User: The target is the ascorbate-specific IIA component of a PTS system from Verrucomicrobiota.

Target sequence: MNLGELIKPERVSLNVRARTWTDAIREVAELLREAPEIDDFSAFLEEILAAQGGGHHWFESEVGFPHVRSGHVKNLVVAAGRSVEGLVLQEGQPPVKLIFVIGVPKQFHTEYLIAVGALARVVHEAPSRARLLRVKQPEEFVSLIAAEEQKV

Starting minibinder: QKKKKEKESKEFLLKLMMSVAIAATIISDPEDKEKLFEYMDQKLEKHAKKLNKNDDDLIKMYNEFKKMFKKKNGKAVFKFFKKFEEEILQ

This is the structural model for those sequences.
């Protein structure tokens, strides 16, 4: 599975307006409300919010990967949000500007987890993040991630 | 040219290795982590059989990474692979 197939343009928000981490997760996760991969969105949302008690939602800086392994997720599903101004989650830390809400099915599929790792690898590169912060349309966001995956 | 195809195969495996390593640092379930490393072990084993070698630089690096990861947190994983990627792709 490549990243251009994993992340659908209708599941990308280029203007996340939330000012707290919890609200940002809600706002980005809302893009998945009608996803056929999720059989109970309200339960999924409760699960992913409850899972955010640790420090695993950001990786290295500026990017967050809030995720949950859920029985309500039938296949790997990803929503992406951009906050150009960023969310300052802890004093002295870089603000989080890219948020990837990830639903992981309970059934183990190595390919899904490898796709999550590939996404993180792509967006960890500072030039890739800078370009993603400047795209104008969700389709461009997805196309850029797919193109950067082939390079990295 | 065999050298060019071999380099491209190594680059693909390095990227796969890094993706597996990063996924293992993001995913908290220990059983998922073990399955990811088993998957990578199988891929490297097939690569070694294709080249008829067991001491390929990529295989040696992966084995060193596995030892380091057992005793280190995931933050060290990214730094290890990023530095190695820069050295190989120069």
């Amino acid at each position: 599975m490549n990243l251009g197939e994993l992340i659908k343009p209708e599941r990308v928000s280029l203007n996340v307006r939330a000012r707290t981490w919890t609200d940002a997760i809600r706002e980005v996760a809302e893009l998945l409300r009608e996803a056929p991969e999720i059989d109970d969105f309200s339960a999924f949302l409760e699960e992913i919010l409850a899972a955010q008690g640790g420090g695993h939602h950001w990786f290295e800086s500026e990017v967050g990967f809030p995720h949950v392994r859920s029985g309500h997720v039938k296949n790997l599903v990803v929503a992406a949000g951009r906050s150009v101004e960023g969310l300052v989650l802890q004093e002295g830390q870089p603000p989080v500007k890219l948020i990837f809400v990830i639903g992981v099915p309970k059934q183990f599929h190595t390919e899904y987890l490898i796709a999550v790792g590939a996404l993180a690898r792509v967006v960890h590169e500072a030039p890739s993040r800078a370009r993603l912060l400047r795209v104008k349309q969700p389709e461009e966001f997805v196309s850029l991630i797919a193109a950067e995956e082939q390079k990295v | 040219q065999k050298k060019k195809k071999e380099k491209e195969s190594k680059e693909f495996l390095l990227k796969l290795m890094m993706s597996v390593a990063i996924a293992a640092t993001i995913i908290s379930d220990p059983e998922d982590k073990e399955k990811l490393f088993e998957y990578m072990d199988q891929k490297l084993e097939k690569h070694a059989k294709k080249l008829n070698k067991n001491d390929d630089d990529l295989i040696k690096m992966y084995n060193e990474f596995k030892k380091m990861f057992k005793k280190k947190n995931g933050k060290a994983v990214f730094k290890f692979f990023k530095k190695f990627e820069e050295e190989i792709l120069q």

Expert: Every structure and binding effect described here is computed, not measured.

User: Do the binder mutations L36W and F78M improve predicted binding?

Expert: No, they make predicted binding worse, so the starting design remains the baseline. There, binder Leu36 rests on target Leu113, and binder Phe78 on target His124. The mutant cannot be placed reliably on the target, leaving its contacts unknown. Tryptophan may be too bulky, or methionine a poor substitute for the ring, but the effects cannot be separated.

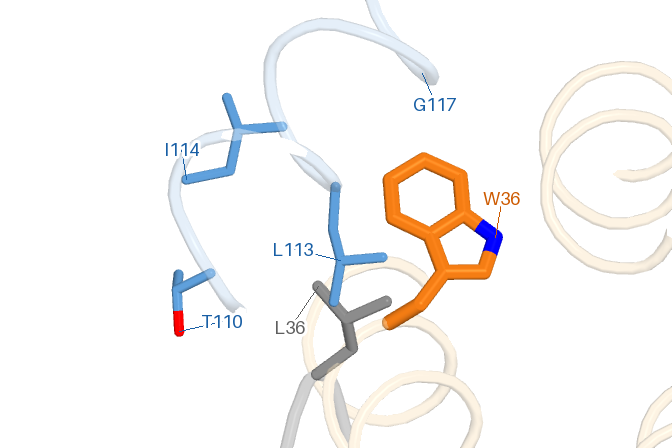
L36W near target Thr110, Leu113, Ile114 and Gly117, with the old side chain gray, the new one orange and target residues blue. Throughout, dashed lines are the polar contacts of just the one model drawn; only those that persist from model to model count as bonds in the text.

User: Does I22F give better predicted affinity than the baseline has?

Expert: Yes, far better predicted affinity, and this mutant becomes the baseline. Binder Ile22 lies against target Gly117 and Arg121; phenylalanine keeps both and also reaches Ala120 and His124. Glycine has no side chain, which probably leaves room for a broad ring along this target helix. Elsewhere, binder Leu14 meets target Val152, while binder Lys15 loses its hydrogen bond to that residue's backbone and binder Ile26 loses touch with target Val116.

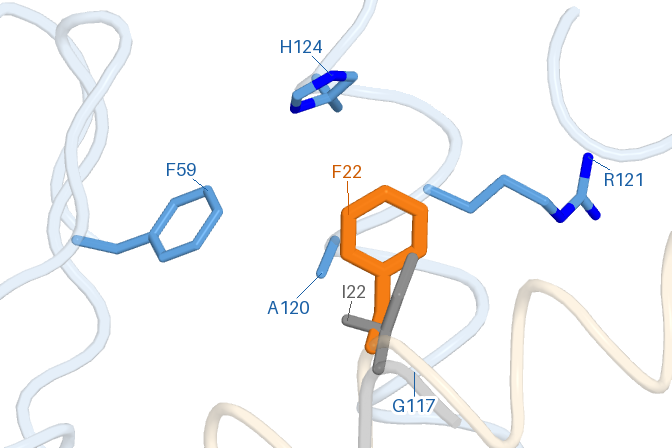
I22F with target Gly117, Ala120, Arg121 and His124.

User: Weaker or stronger in the predictions: the binder with K15R and I27F?

Expert: Stronger, as modelled, and both mutations are kept. Binder Ile27, in a loop, touches only target Leu113, whereas Phe27 also meets His67, Val104 and Val116. Binder Arg15 retains lysine's contacts with target Arg121 and Val152 and its hydrogen bond to the Gln150 backbone. It adds packing against target Gln150 and Lys151, despite the like charge of Arg121 nearby. Binder Ile26 also regains target Val116. Either mutation, or both, could explain the gain.

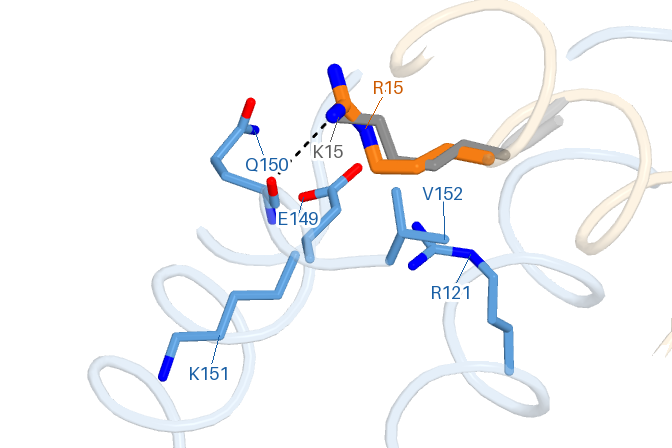
K15R with target Arg121, Gln150, Lys151 and Val152.

User: Is predicted binding preserved in the mutant with R15L and D32E?

Expert: No, predicted binding is greatly reduced, and the baseline stands. Leucine cannot supply binder Arg15's side-chain hydrogen bonding, and glutamate lengthens binder Asp32, which forms a salt bridge with target Arg69. No dependable bound arrangement emerges, so this pair alone doesn't show which change matters.

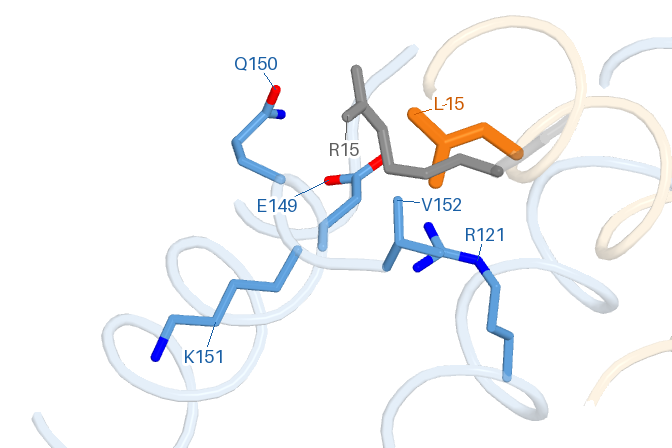
R15L laid onto the baseline's pose, with target Arg121, Gln150, Lys151 and Val152.

User: Do E11N and F27V improve modelled binding?

Expert: No, they make it far worse in the prediction, and both are dropped. Binder position 11 touches target Val152 either way. Binder Val27, however, only grazes target His67 and Leu113, where phenylalanine nestles against those two, Val104 and Val116. Losing the ring is the likelier cause, though it isn't tested alone.

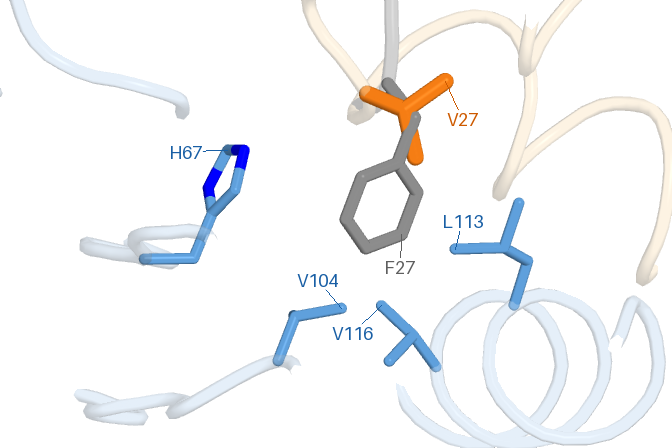
F27V with target His67, Val104, Leu113 and Val116.

User: Does M18V give better computed affinity than the baseline has?

Expert: No, computed affinity is about equal, so methionine stays. Both side chains lean on target Arg121, suggesting that this contact doesn't need methionine's length.

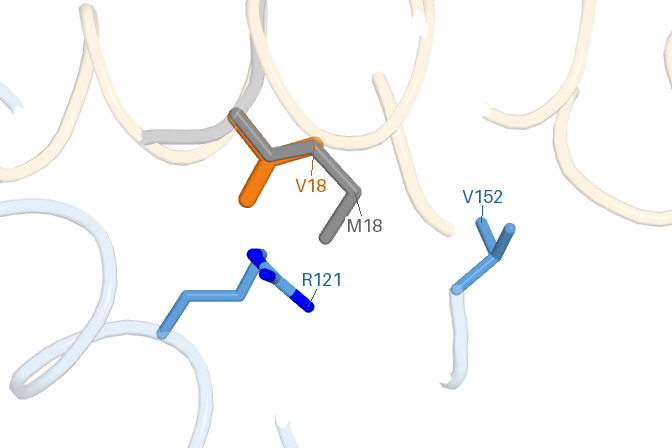
M18V with target Arg121 and Val152.

User: Weaker or stronger, as modelled: the binder with M18E and E85D?

Expert: Neither, in the prediction, and the baseline is unchanged. Binder Glu18 lies against target Arg121 as methionine does, with no salt bridge appearing despite their opposite charges. Binder Glu85 only brushes target Val152, and Asp85 has no lasting contact, so there seems little to lose.

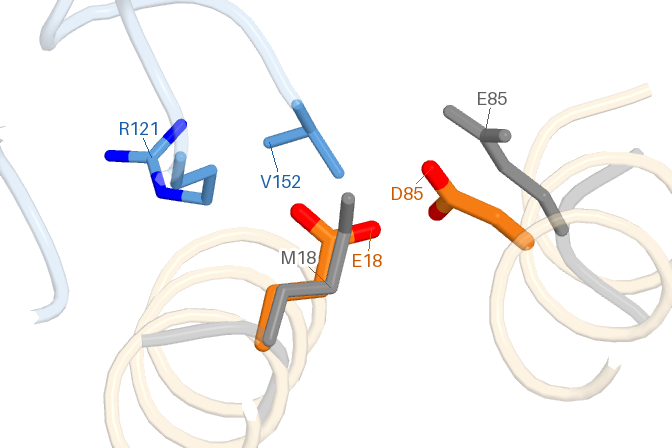
M18E and E85D with target Arg121 and Val152.

User: Is predicted binding preserved in the L36D mutant?

Expert: No, it is predicted to fall sharply, so leucine stays. From the binder's second helix, Leu36 sits against target Leu113 and Ile114. The mutant has no trustworthy placement, but burying a charged carboxylate against these hydrophobic side chains would plausibly be costly.

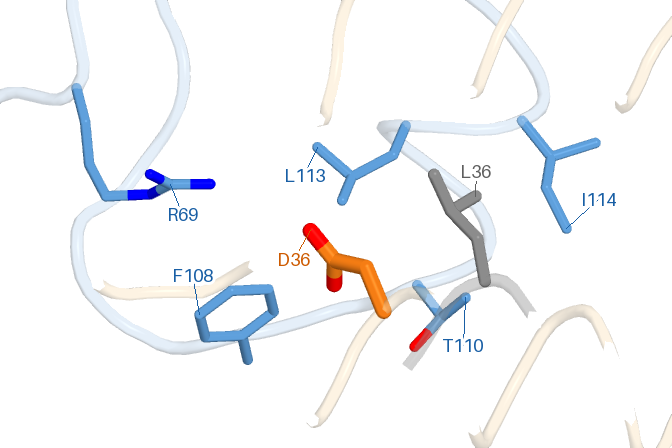
L36D laid onto the baseline's pose, with target Arg69, Phe108, Leu113 and Ile114.

User: Does L36Y improve predicted binding?

Expert: No, it makes predicted binding far worse and is discarded. The modelled complex is too uncertain to say what replaces leucine's contacts with target Leu113 and Ile114. Together with the aspartate and tryptophan mutants, this suggests that the site needs both hydrophobicity and a modest size.

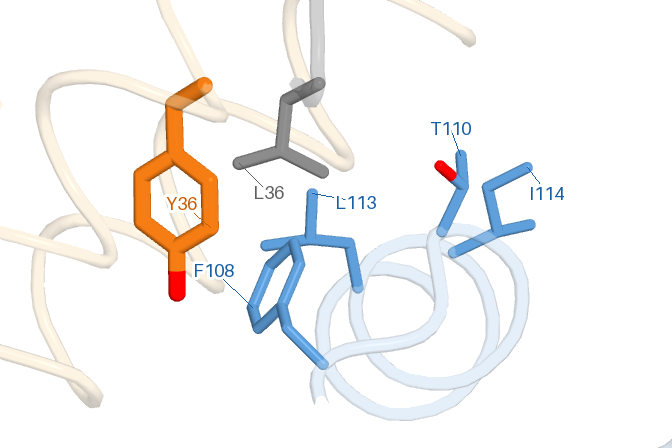
L36Y with target Phe108, Thr110, Leu113 and Ile114.

User: Does D32E alone give better predicted affinity than the baseline has?

Expert: No, about equal predicted affinity, so aspartate remains. Binder Glu32 keeps the salt bridge to target Arg69 and the contact with Leu113, and adds one with Phe108. Since either acid serves, the earlier loss with R15L and D32E points mainly to R15L.

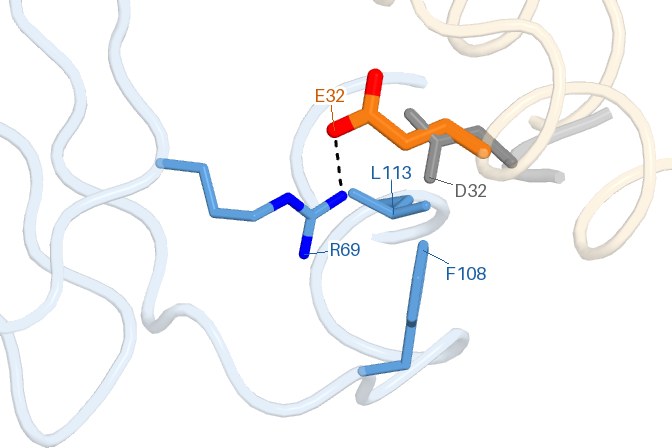
D32E with target Arg69, Phe108 and Leu113.

User: Weaker or stronger in the predictions: the binder with A23H and S28N?

Expert: Weaker, as computed, and neither is kept. Binder Ala23 lightly touches target Leu113 and Gly117. Histidine presses against Leu113, and binder Ser19 gains target Gly117, but binder Val20, Ile26 and Phe27 lose target Ile114, Val116 and Leu113, respectively. Binder position 28 makes no stable contact either way. Histidine may be wedging its neighbours away, although an effect of asparagine on the loop can't be excluded.

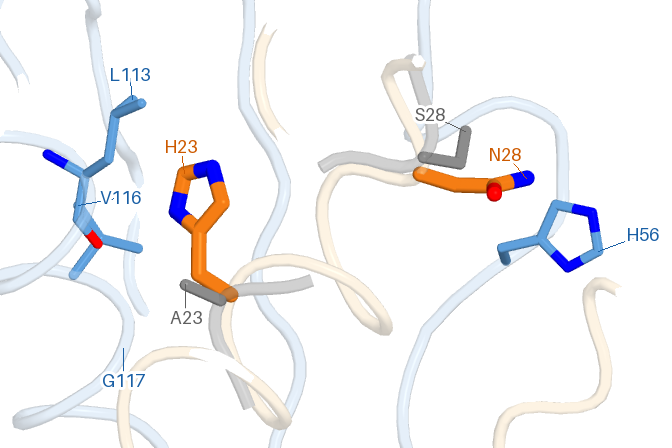
A23H and S28N with target His56, Leu113, Val116 and Gly117.

User: Is modelled binding preserved with L36F and Y39Q?

Expert: No, modelled binding is greatly reduced, and the baseline holds. Binder Leu36 covers target Leu113 and Ile114, while binder Tyr39 covers target Thr110, Glu111 and Ile114. The mutant's contacts can't be read with confidence. A poorly fitting ring at position 36 would match the earlier results, but removing tyrosine may also hurt.

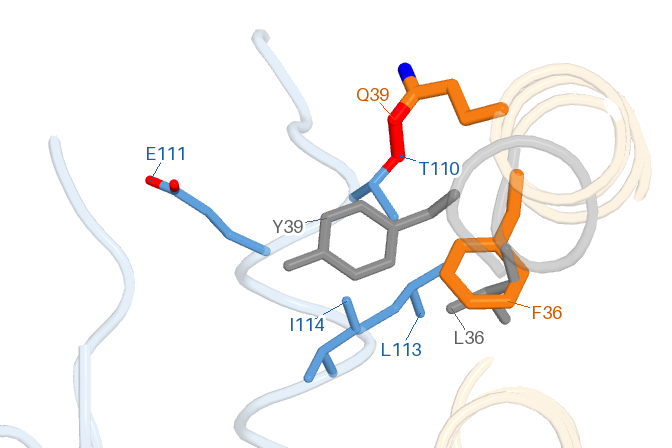
L36F and Y39Q with target Thr110, Glu111, Leu113 and Ile114.

User: Does L14F improve predicted binding?

Expert: Yes, predicted binding improves, and this mutant becomes the baseline. Binder Leu14 touches target Val152, yet Phe14 has no consistent target partner. A backbone hydrogen bond appears elsewhere, between binder Lys75 and target Glu60. The contacts at the mutated position don't explain the gain.

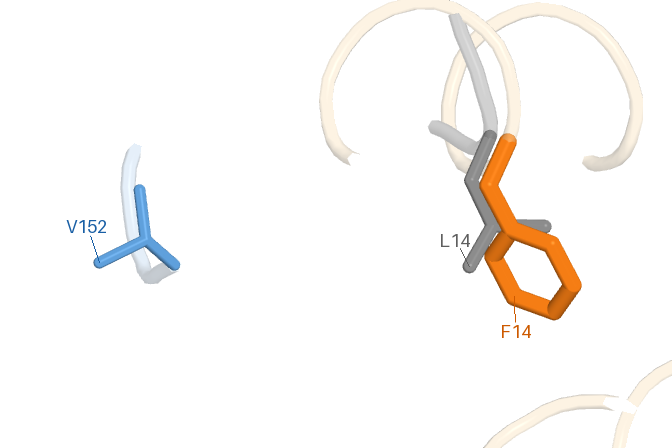
L14F with target Val152.

User: Do G74A and K82R give better computed affinity than the baseline has?

Expert: No, computed affinity is about equal, and neither is carried forward. In the binder's fourth helix, Gly74 skims target Trp58, Glu60 and His124, while alanine settles against Trp58 and His124. Binder Arg82 forms the same salt bridge to target Glu125 as lysine. The added packing brings no evident net benefit.

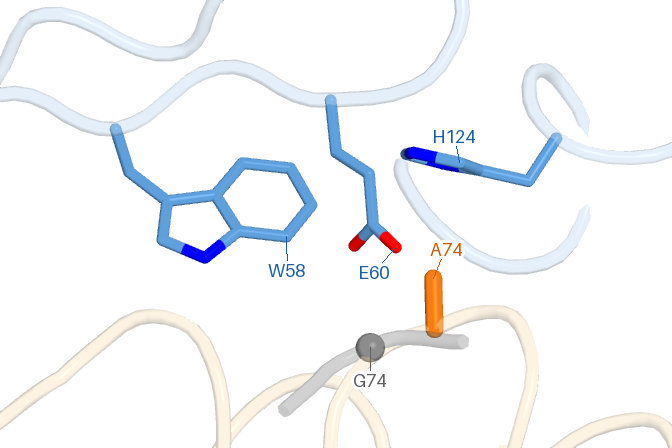
G74A with target Trp58, Glu60 and His124.

User: Weaker or stronger, as modelled: the binder with V20A?

Expert: Weaker in the prediction, so valine stays. Binder Val20 fits against target Ile114, which alanine hardly reaches. Binder Glu11, Phe22 and Ala23 gain contacts with target Val152, Phe59 and Leu113, respectively, but the hydrogen bond between binder Lys75 and target Glu60 disappears. Valine's branched side chain probably supplies hydrophobic coverage that those gains can't replace.

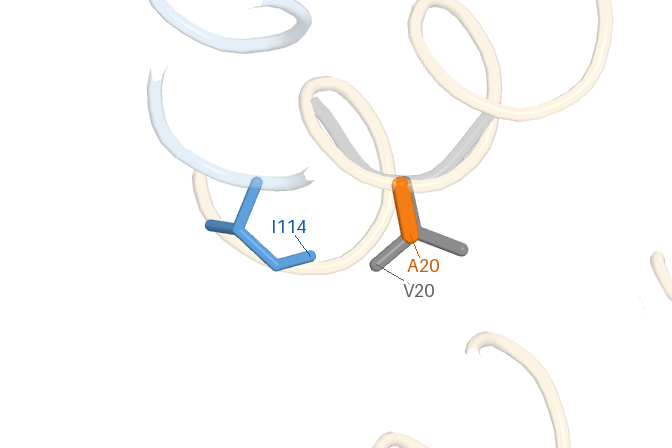
V20A with target Ile114.

User: Which design comes out best overall?

Expert: The one carrying L14F, K15R, I22F and I27F. It is predicted to bind far better than the starting design, with a confidently modelled interface.

Final sequence: QKKKKEKESKEFLFRLMMSVAFAATIFSDPEDKEKLFEYMDQKLEKHAKKLNKNDDDLIKMYNEFKKMFKKKNGKAVFKFFKKFEEEILQ

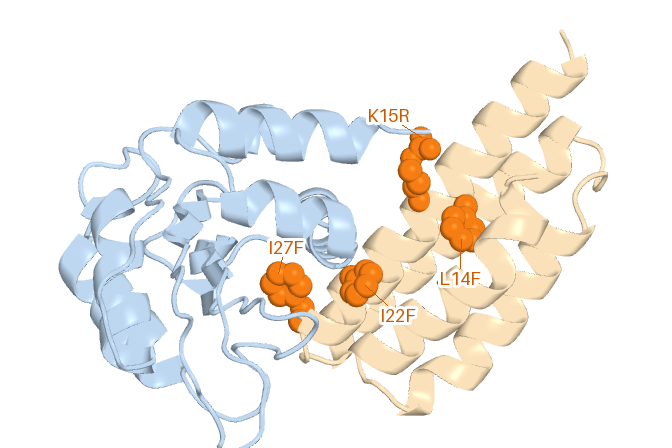
The whole final complex, with the target pale blue, the binder pale orange and the side chains changed by L14F, K15R, I22F and I27F as orange spheres.

User: What does this target want from a binder?

Expert: The predictions favor well-fitted hydrophobic packing along the target helix from Thr110 to His124. On the binder, that means an aromatic ring at position 22, over target Gly117 and Ala120, and probably another at 27, reaching target His67 and Val104. Binder Val20 and Leu36 supply medium-sized aliphatic side chains for target Ile114 and Leu113. Binder Ile26, Tyr39 and Phe78 extend the packing, though none is tested alone.

Around this core, the predictions favor arginine at binder position 15 and, for unclear reasons, phenylalanine at 14. They accept either acid at 32, facing target Arg69, and lysine or arginine at 82, facing target Glu125. Binder position 18 tolerates varied side chains.

They argue against aspartate or aromatic rings at binder position 36 and against shrinking Val20. Less directly, the paired mutations warn against leucine at 15, a bulky residue at 23 and a small one at 27.